# Mutating a minibinder against a Toprim domain protein

The target was a Toprim domain-containing protein from a Candidatus Bathyarchaeota archaeon.

Target sequence: MSTRLQDKKEKLTNLLELLAEESKSGIPIVVEGKKDIKTLRRLGIKGIIITAKTEGKSFLNVISEIKKIKSSNTILLLDFDKRGKQSTRYLQKNLEYHKIKCNLTYWKKLMALTSKEIQFIESLDVYLFNLNNKISKNNFII

Starting binder: SSELAEAERLFDDFFDDFDALMEDYYDDDDDDDDDDDEADDRLDNIFDNFFDYLDRNYPGYFDDLPRLLR

Computed backbone of the complex, before any changes:
Amino acid sequence: MSTRLQDKKEKLTNLLELLAEESKSGIPIVVEGKKDIKTLRRLGIKGIIITAKTEGKSFLNVISEIKKIKSSNTILLLDFDKRGKQSTRYLQKNLEYHKIKCNLTYWKKLMALTSKEIQFIESLDVYLFNLNNKISKNNFII
Amino acid sequence: SSELAEAERLFDDFFDDFDALMEDYYDDDDDDDDDDDEADDRLDNIFDNFFDYLDRNYPGYFDDLPRLLR
């Protein structure tokens, strides 16, 4: 049990560090909404983040924003609920039609590690905090 | 449609089973780096095969985002 929680924490932390490096290198991240930006900033992600579901914004606006920064690739990091899963495939197909390579690696791995317990990117920082607390309790020294 | 309803059922079934599938996938308890790469490749294959299957057999399921979100 504690080894499994430690292994999950390590995989999550390494994944988020790699994501932060890609973001620092200038690769934009597409998220669902503004609360997801806030959560990713708390997790140390500092590069360009684009929202897919802002009022008045169309999918063509997402394409335009990526092209404006002269990027030919993006990281998709939408939510893990049914709407987020459907939107991820929709966006992937349409972005790739417009010659933008989509990296789903972080979305897939985060979902595999967390979707049993969370469905939203905006919950990721609290999830990690709670995971650390569970590990600390299991490692408590008398 | 019955085809759209079938695609939606397959989509729901895949992701309802996903947590159980991923629990075994990352619970192989192998700490070798090579095994993690193999696990990552299997994860990618599972997603790609399923999405490609839906696109081939149920074209249009992923093409109308507003309708899917209603």

All structures and binding effects described here were computed, and none were measured.

## F15M, E23R, D64Q

The modeled complex suggested that this mutant bound far more loosely than the starting design. Binder F15 had rested against target K85 and M111, E23 had formed a salt bridge with target K116, and D64 had no stable contact. The mutant could not be placed reliably, so the cause was unclear, and the starting design remained the running best.

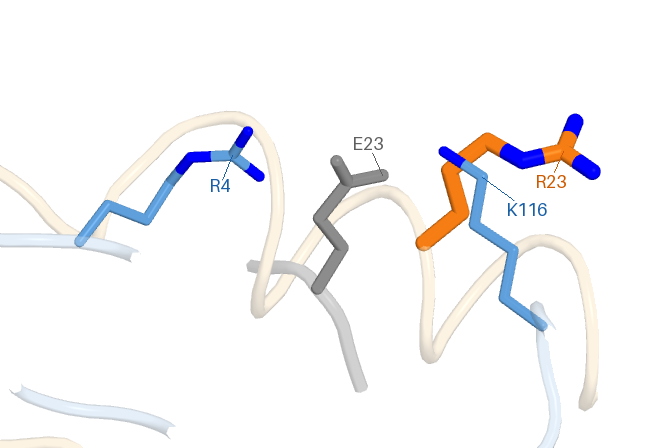
E23R near target R4 and K116, with the old side chain in gray, the new one in orange and target residues in blue. The close-ups each come from a single predicted structure, whose polar contacts are dashed; the text counts only contacts that most of the models share.

## F18D, F51V, F62L

With these mutations, predicted affinity fell sharply, and no dependable binding mode emerged. All three removed binder rings: F18 had lain against target M111 and A112, F51 against R89, and F62 against Q86 and R89. Putting a charge beside the nonpolar M111 and A112 was one plausible cost.

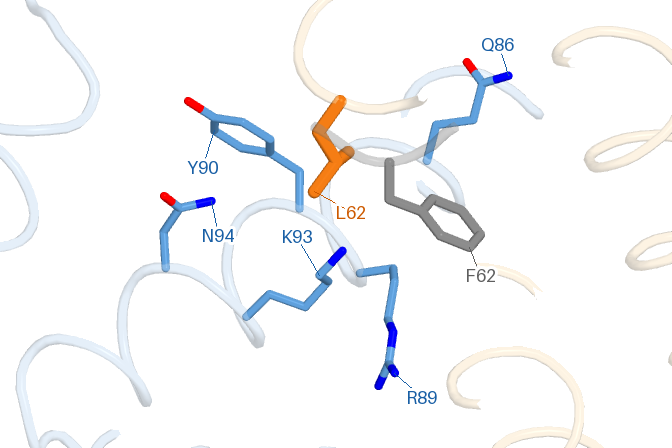
F62L near target Q86, R89 and Y90, with the mutant overlaid on the earlier pose.

## D19Q, L65I, L68Q

According to the model, this combination likely diminished binding. Binder Q19 kept the hydrogen bond to target S115 but lost contact with K116. In the binder's tail, I65 moved from target Y90 to F59, and Q68 let go of Q86. Salt bridges from binder E8 to target K82 and from D52 to R89 also disappeared, perhaps outweighing some new aromatic packing.

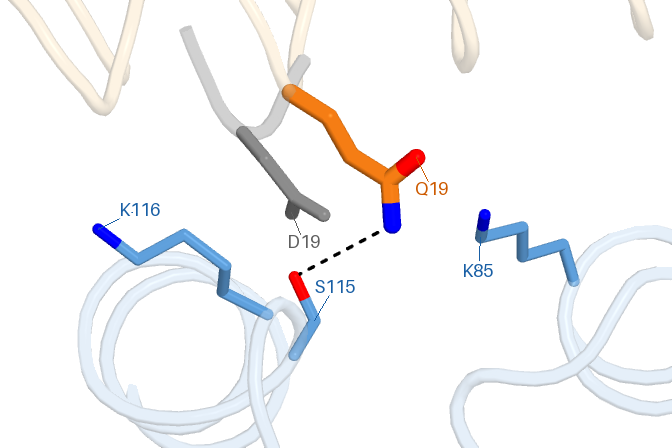
D19Q near target K85, S115 and K116.

## F15W, E23R, F62L

This mutant showed reduced predicted binding. The larger ring of binder W15 reached target W107 as well as K85 and M111. However, R23 put a positive charge beside target K116 in place of a salt bridge, and L62 kept R89 but lost Q86. Binder D19 also lost its hydrogen bond to target S115, and D27 its salt bridge to R4.

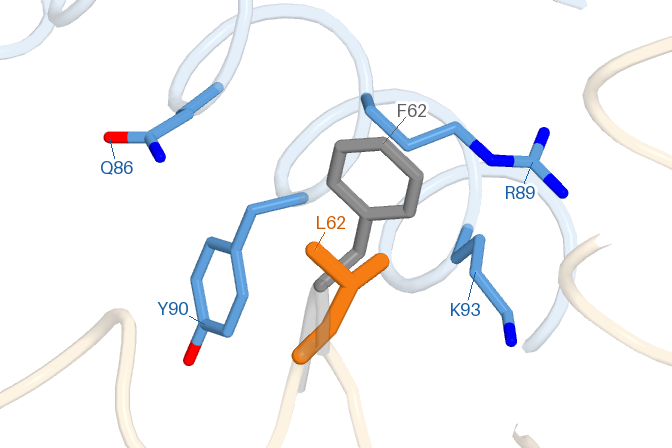
F62L near target Q86, R89 and Y90.

## F11Y, E23Y

The modeled complex suggested that this pair greatly loosened binding. Binder Y11 hydrogen-bonded to the backbone of target K85 but left K82, while Y23 touched K116 with no charge to pair with it. Binder D48 and D52 lost their salt bridges to target K108 and R89. One new hydrogen bond apparently could not repay the lost charge pairing.

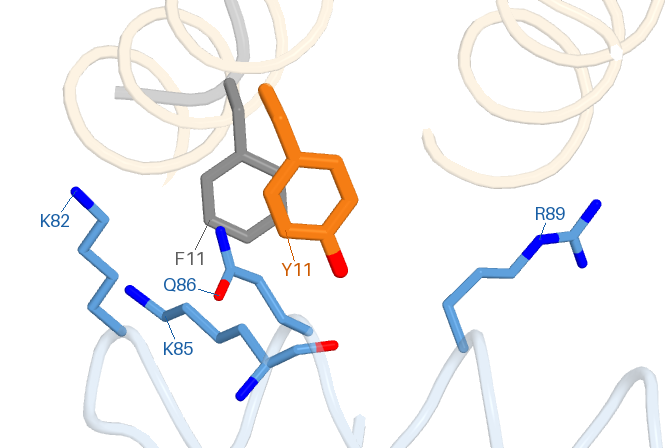
F11Y near target K82, K85 and Q86.

## F15W, D19Y, Y53W

With these mutations, predicted affinity increased, and the mutant became the running best. Binder W15 again added target W107 to its contacts. Y19 left target S115 and K116 to lie against K85 and M111, hydrogen-bonding to K85, while W53 made no stable contact. The binder shifted, bringing its F18 and M22 onto target K108.

Large rings plausibly suited this patch of tryptophan, methionine and lysine carbon chain. Still, W15 had also appeared in a weaker mutant, and no single mutation could be credited.

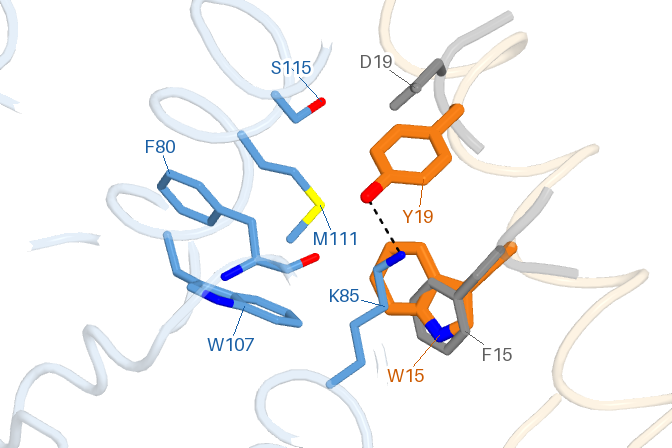
D19Y and F15W near target K85, W107 and M111, with the old binder overlaid on the new pose.

## F47I, D55V, L69F

The model indicated that this set likely cut binding severely, and it found no trustworthy placement. Binder F47 had covered target L104, W107 and K108, D55 had paired with both R89 and K93, and L69 had touched K53. Losing a broad ring and a well-placed acid together may have been too costly.

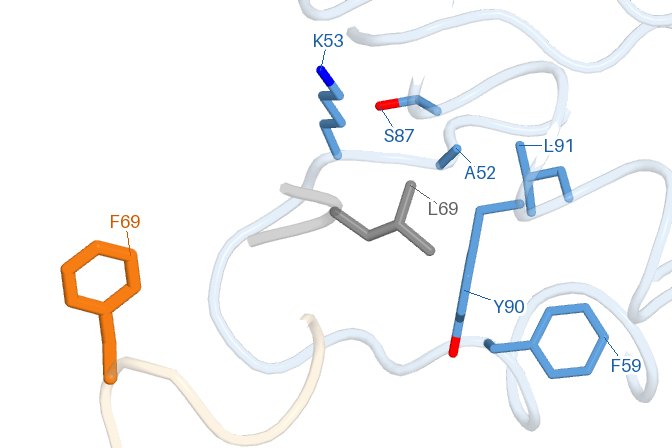
L69F near target K53, F59 and Y90, with the mutant overlaid on the earlier pose.

## F11L, L65R, R70H

This mutant showed far weaker predicted binding and an uncertain position on the target. Binder F11 had spanned target K82, K85 and Q86, L65 had sat against Q86 and Y90, and R70 had only grazed K57 and R83. Leucine may have covered less surface than F11, and R65 may have been unwelcome on so basic a face.

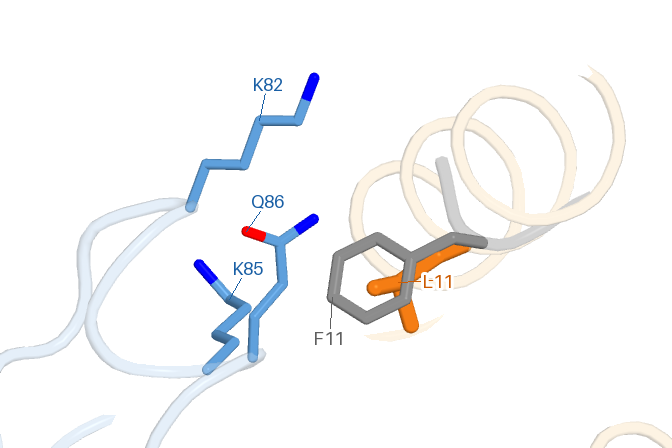
F11L near target K82, K85 and Q86.

## Y19G, D28E, D48H

The modeling suggested much looser binding for this mutant, without settling on a complex. Glycine removed the binder ring that had met target K85 and M111, and it also tends to destabilize helices. D48H replaced a hydrogen-bond partner of target Q92, whereas binder D28 had no lasting contact to lose.

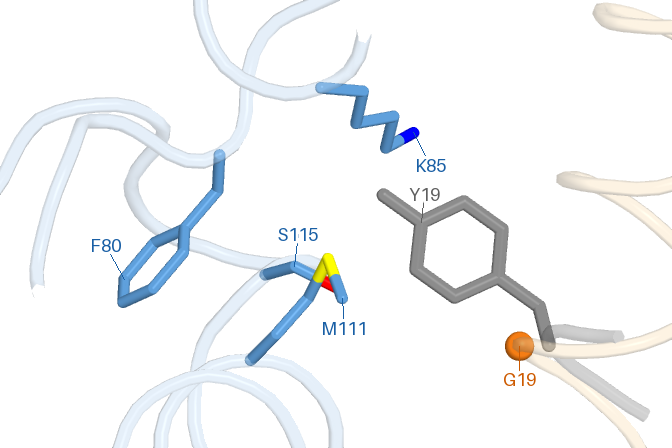
Y19G near target K85, M111 and S115.

## E8Y, D40N, L69D

With these mutations, expected affinity dropped steeply. Binder Y8 only brushed target K82 and Q86, where glutamate had formed a salt bridge with K82. N40 traded a salt bridge with target K109 for contact with T105, and D69 left K53 and scarcely reached F59. Each mutation gave up a contact with a target lysine, and their shares could not be separated.

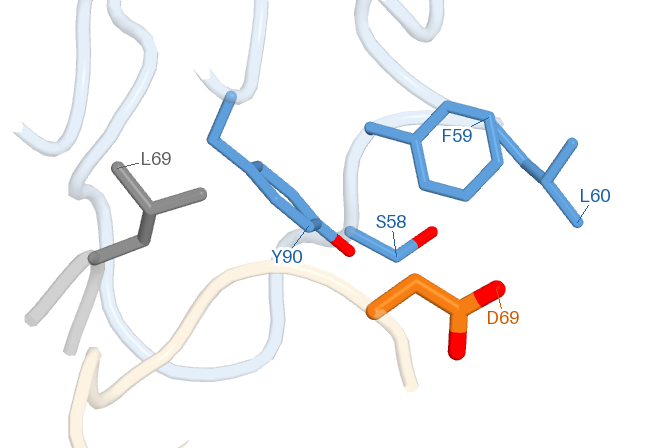
L69D near target F59 and Y90, with the old binder overlaid on the new pose.

## F18Y, M22L

By the model's account, this pair likely weakened binding greatly. Binder Y18 lost the contact F18 had made with target K108. M22 had reached target K108, M111 and A112, but L22 kept only A112, perhaps because a branched side chain could not extend like methionine. The hydrogen bond from binder D48 to target Q92 also went.

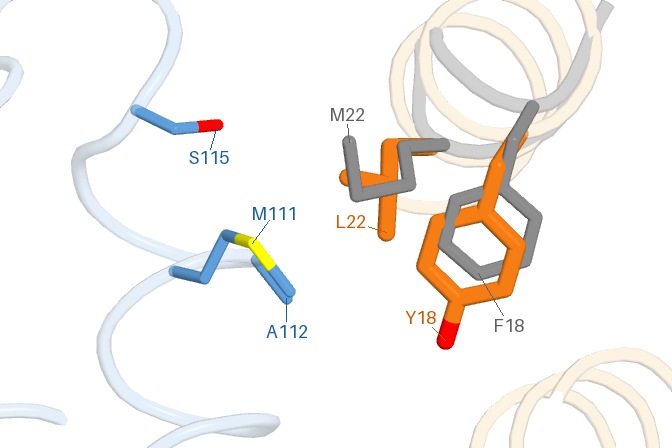
M22L and F18Y near target M111 and A112, with the old binder overlaid on the new pose.

## E23D, L68E

This mutant showed greatly reduced predicted binding. Binder D23 kept the salt bridge to target K116, and E68 gained one to K53, while losing a backbone hydrogen bond there and contact with Q86. Binder F18 and M22 both came off target K108, and M22 off M111. The extra charge pair seemingly did not make up for that packing.

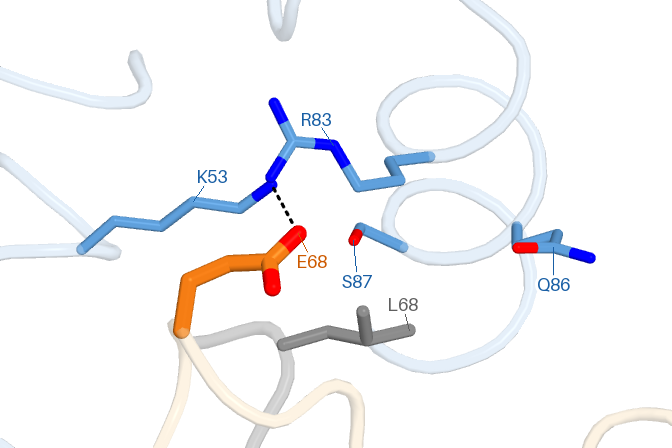
L68E near target K53, R83 and Q86.

## Y26W, F51D, L65Y

The model suggested that this set loosened binding drastically, and it gave no credible arrangement. Binder Y26 had leaned on target K109, F51 on R89, and L65 on Q86 and Y90. Both mutants that replaced F51 fared very badly, hinting that R89 favored a ring there, though each carried other mutations.

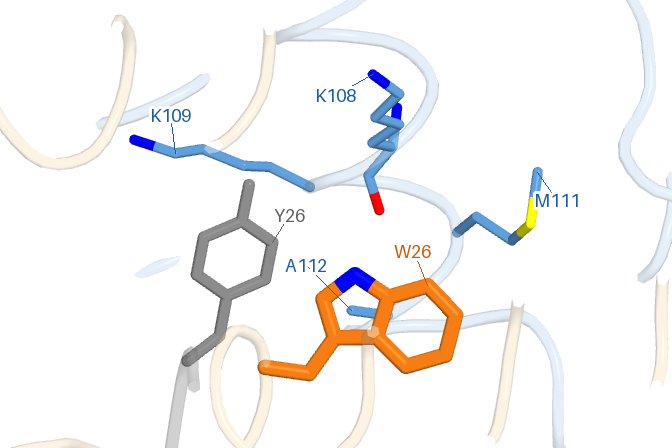
Y26W near target K108, K109 and A112, with the mutant overlaid on the earlier pose.

## D12W, F18D, L69W

With these mutations, predicted affinity plunged and the binder's placement became unreliable. W12 could not keep the salt bridge to target K82, D18 removed the ring beside K108, and W69 added bulk where leucine had met K53. As with the earlier F18D mutant, the accompanying mutations prevented firm blame.

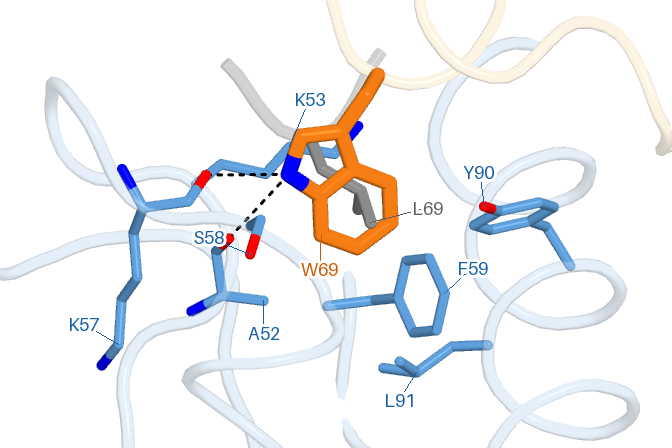
L69W near target K53, F59 and Y90.

## D40N, L68M

The model indicated that this pair likely had little effect on binding, and it was not carried forward. Binder N40 again exchanged the salt bridge to target K109 for contact with T105. M68 lost the backbone hydrogen bond to target K53 and only skimmed K53, R83 and Q86. Unless M68 compensated, the K109 bridge was dispensable, pointing to E8Y or L69D in the earlier D40N mutant.

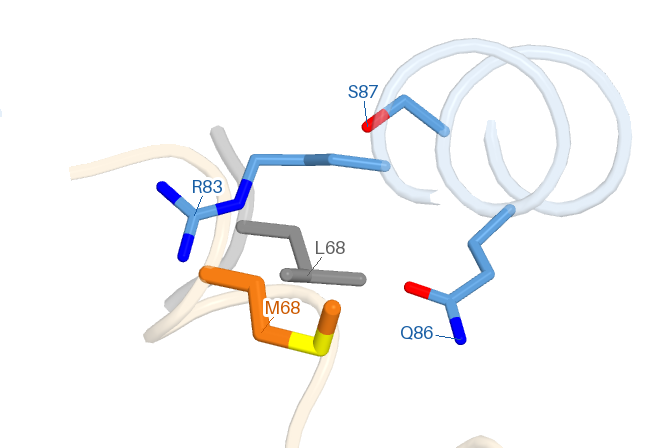
L68M near target R83, Q86 and S87.

## D37E, F62L, L69R

This mutant showed improved predicted binding and became the running best. Binder L62 touched target Q86 and R89, where F62 had by then reached only R89. R69 left target K53 and lightly touched Y90, and position 37 still made no stable contact. Binder Y19 lost target K85 and L65 lost Y90, so the contacts did not readily explain the gain. F62L had also featured in two weaker mutants, so its effect may have depended on context.

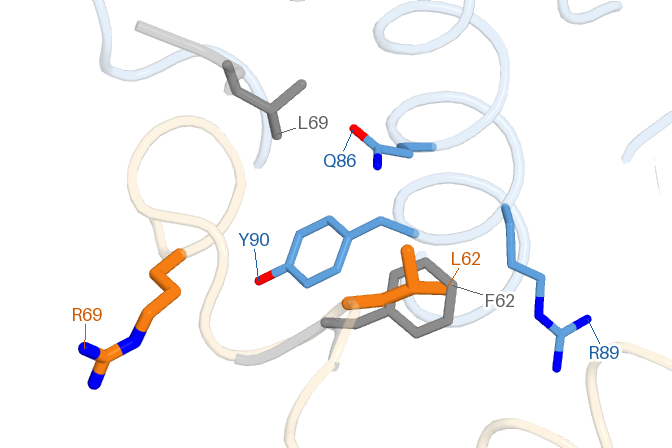
L69R and F62L near target Q86, R89 and Y90, with the old binder overlaid on the new pose.

## F11E, F47A, D48R

The modeled complex suggested that this set loosened binding considerably. Binder E11 gave up target K82, K85 and Q86 for a salt bridge with R89, and A47 no longer reached L104 or W107. R48 swapped a hydrogen bond to target Q92 for a salt bridge with E96. The binder shifted and its W15 lost target M111. New charge pairs again seemed a poor substitute for packing.

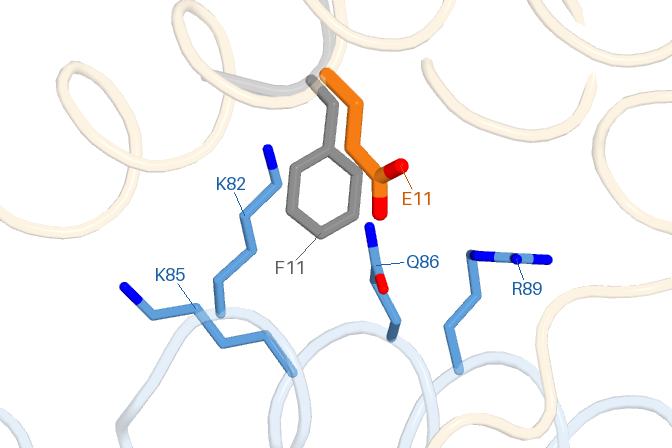
F11E near target K82, K85, Q86 and R89.

## E8A, Y26Q, D52S

With these mutations, expected affinity decreased heavily, and no convincing complex formed. Binder E8 and D52 had made salt bridges with target K82 and R89, and Y26 had rested against K109. Neutral replacements could preserve neither bridge, which plausibly compounded the loss of the ring.

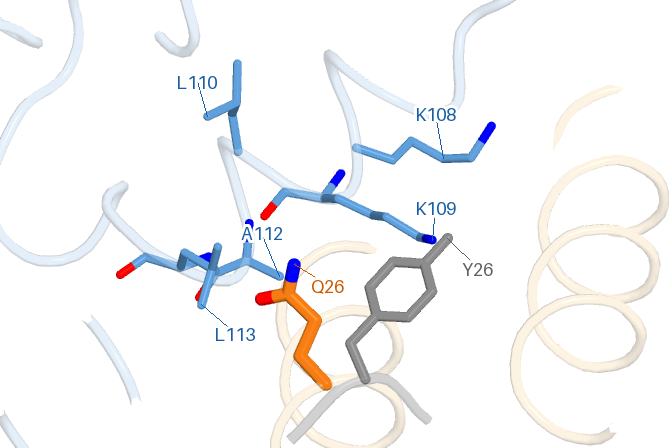
Y26Q near target K108, K109 and A112, with the mutant overlaid on the earlier pose.

## E23R, R70Q

According to the model, this pair likely enhanced binding, and it became the running best. Binder R23 gave up the salt bridge to target K116 and settled against A112, while Q70 dropped faint contacts with G56 and F59. Binder Y19 gained a hydrogen bond to the backbone of target K116, and D27 paired with K8 and touched L113.

E23R had appeared in two weaker mutants, both still carrying D19. Here it showed no close approach to the charge of K116, which may have helped, though its effect was not separated from R70Q.

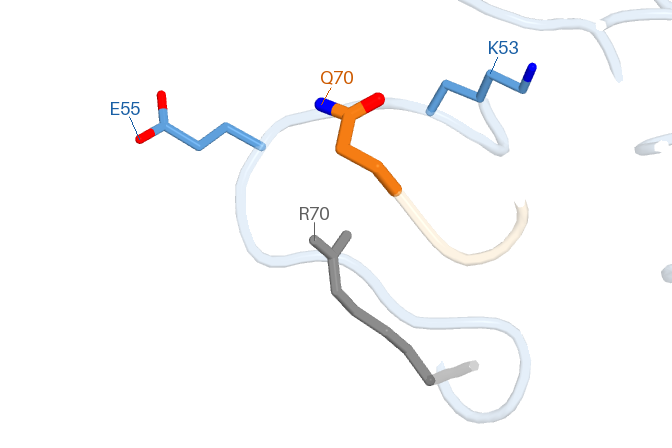
R70Q near target K53 and E55, with the old binder overlaid on the new pose.

## What the predictions favored for this target

The best design carried F15W, D19Y, E23R, D37E, Y53W, F62L, L69R and R70Q. It had a confidently modeled interface and far better predicted binding than the starting design.

Final binder: SSELAEAERLFDDFWDDFYALMRDYYDDDDDDDDDDEEADDRLDNIFDNFFDWLDRNYPGYLDDLPRLRQ

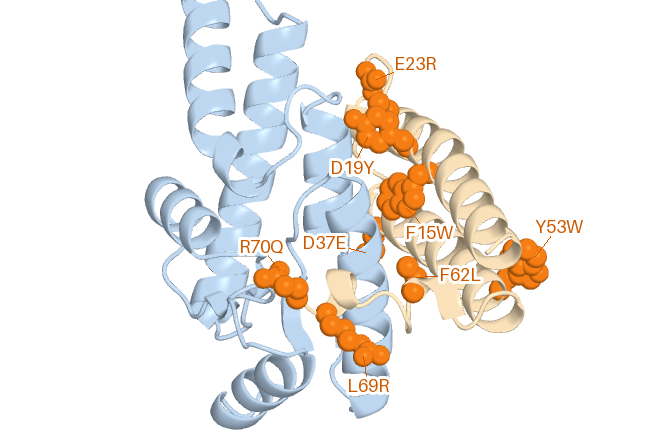
The whole final complex, with the target in pale blue, the binder in pale orange and side chains that differ from the start as orange spheres.

The predictions favored large aromatic or flexible nonpolar side chains at the center of the interface. In the binder's first helix, F11 covered target K82, K85 and Q86, while W15, F18, Y19, M22 and Y26 covered the stretch from W107 to A112. In the second, F47 met target L104, W107 and K108, and F51 met R89, which the loop residue L62 also touched.

Around that core, the basic target favored acids. Binder E8 and D12 paired with target K82, D44 with K108, D52 and D55 with R89, and D55 and D63 with K93. Binder D27, D29 and D31 reached target K8, R4 and K11. Not every acid seemed necessary: position 40 tolerated asparagine, and the best design had arginine at 23.

Since mutations always came in groups, the evidence for any one position was indirect. The predictions argued against shrinking or charging the rings at binder positions 11, 18, 47 and 51, against adding hydroxyls at 11 or 18, and against removing several acids at once. Above all, they disfavored trading close packing for another salt bridge.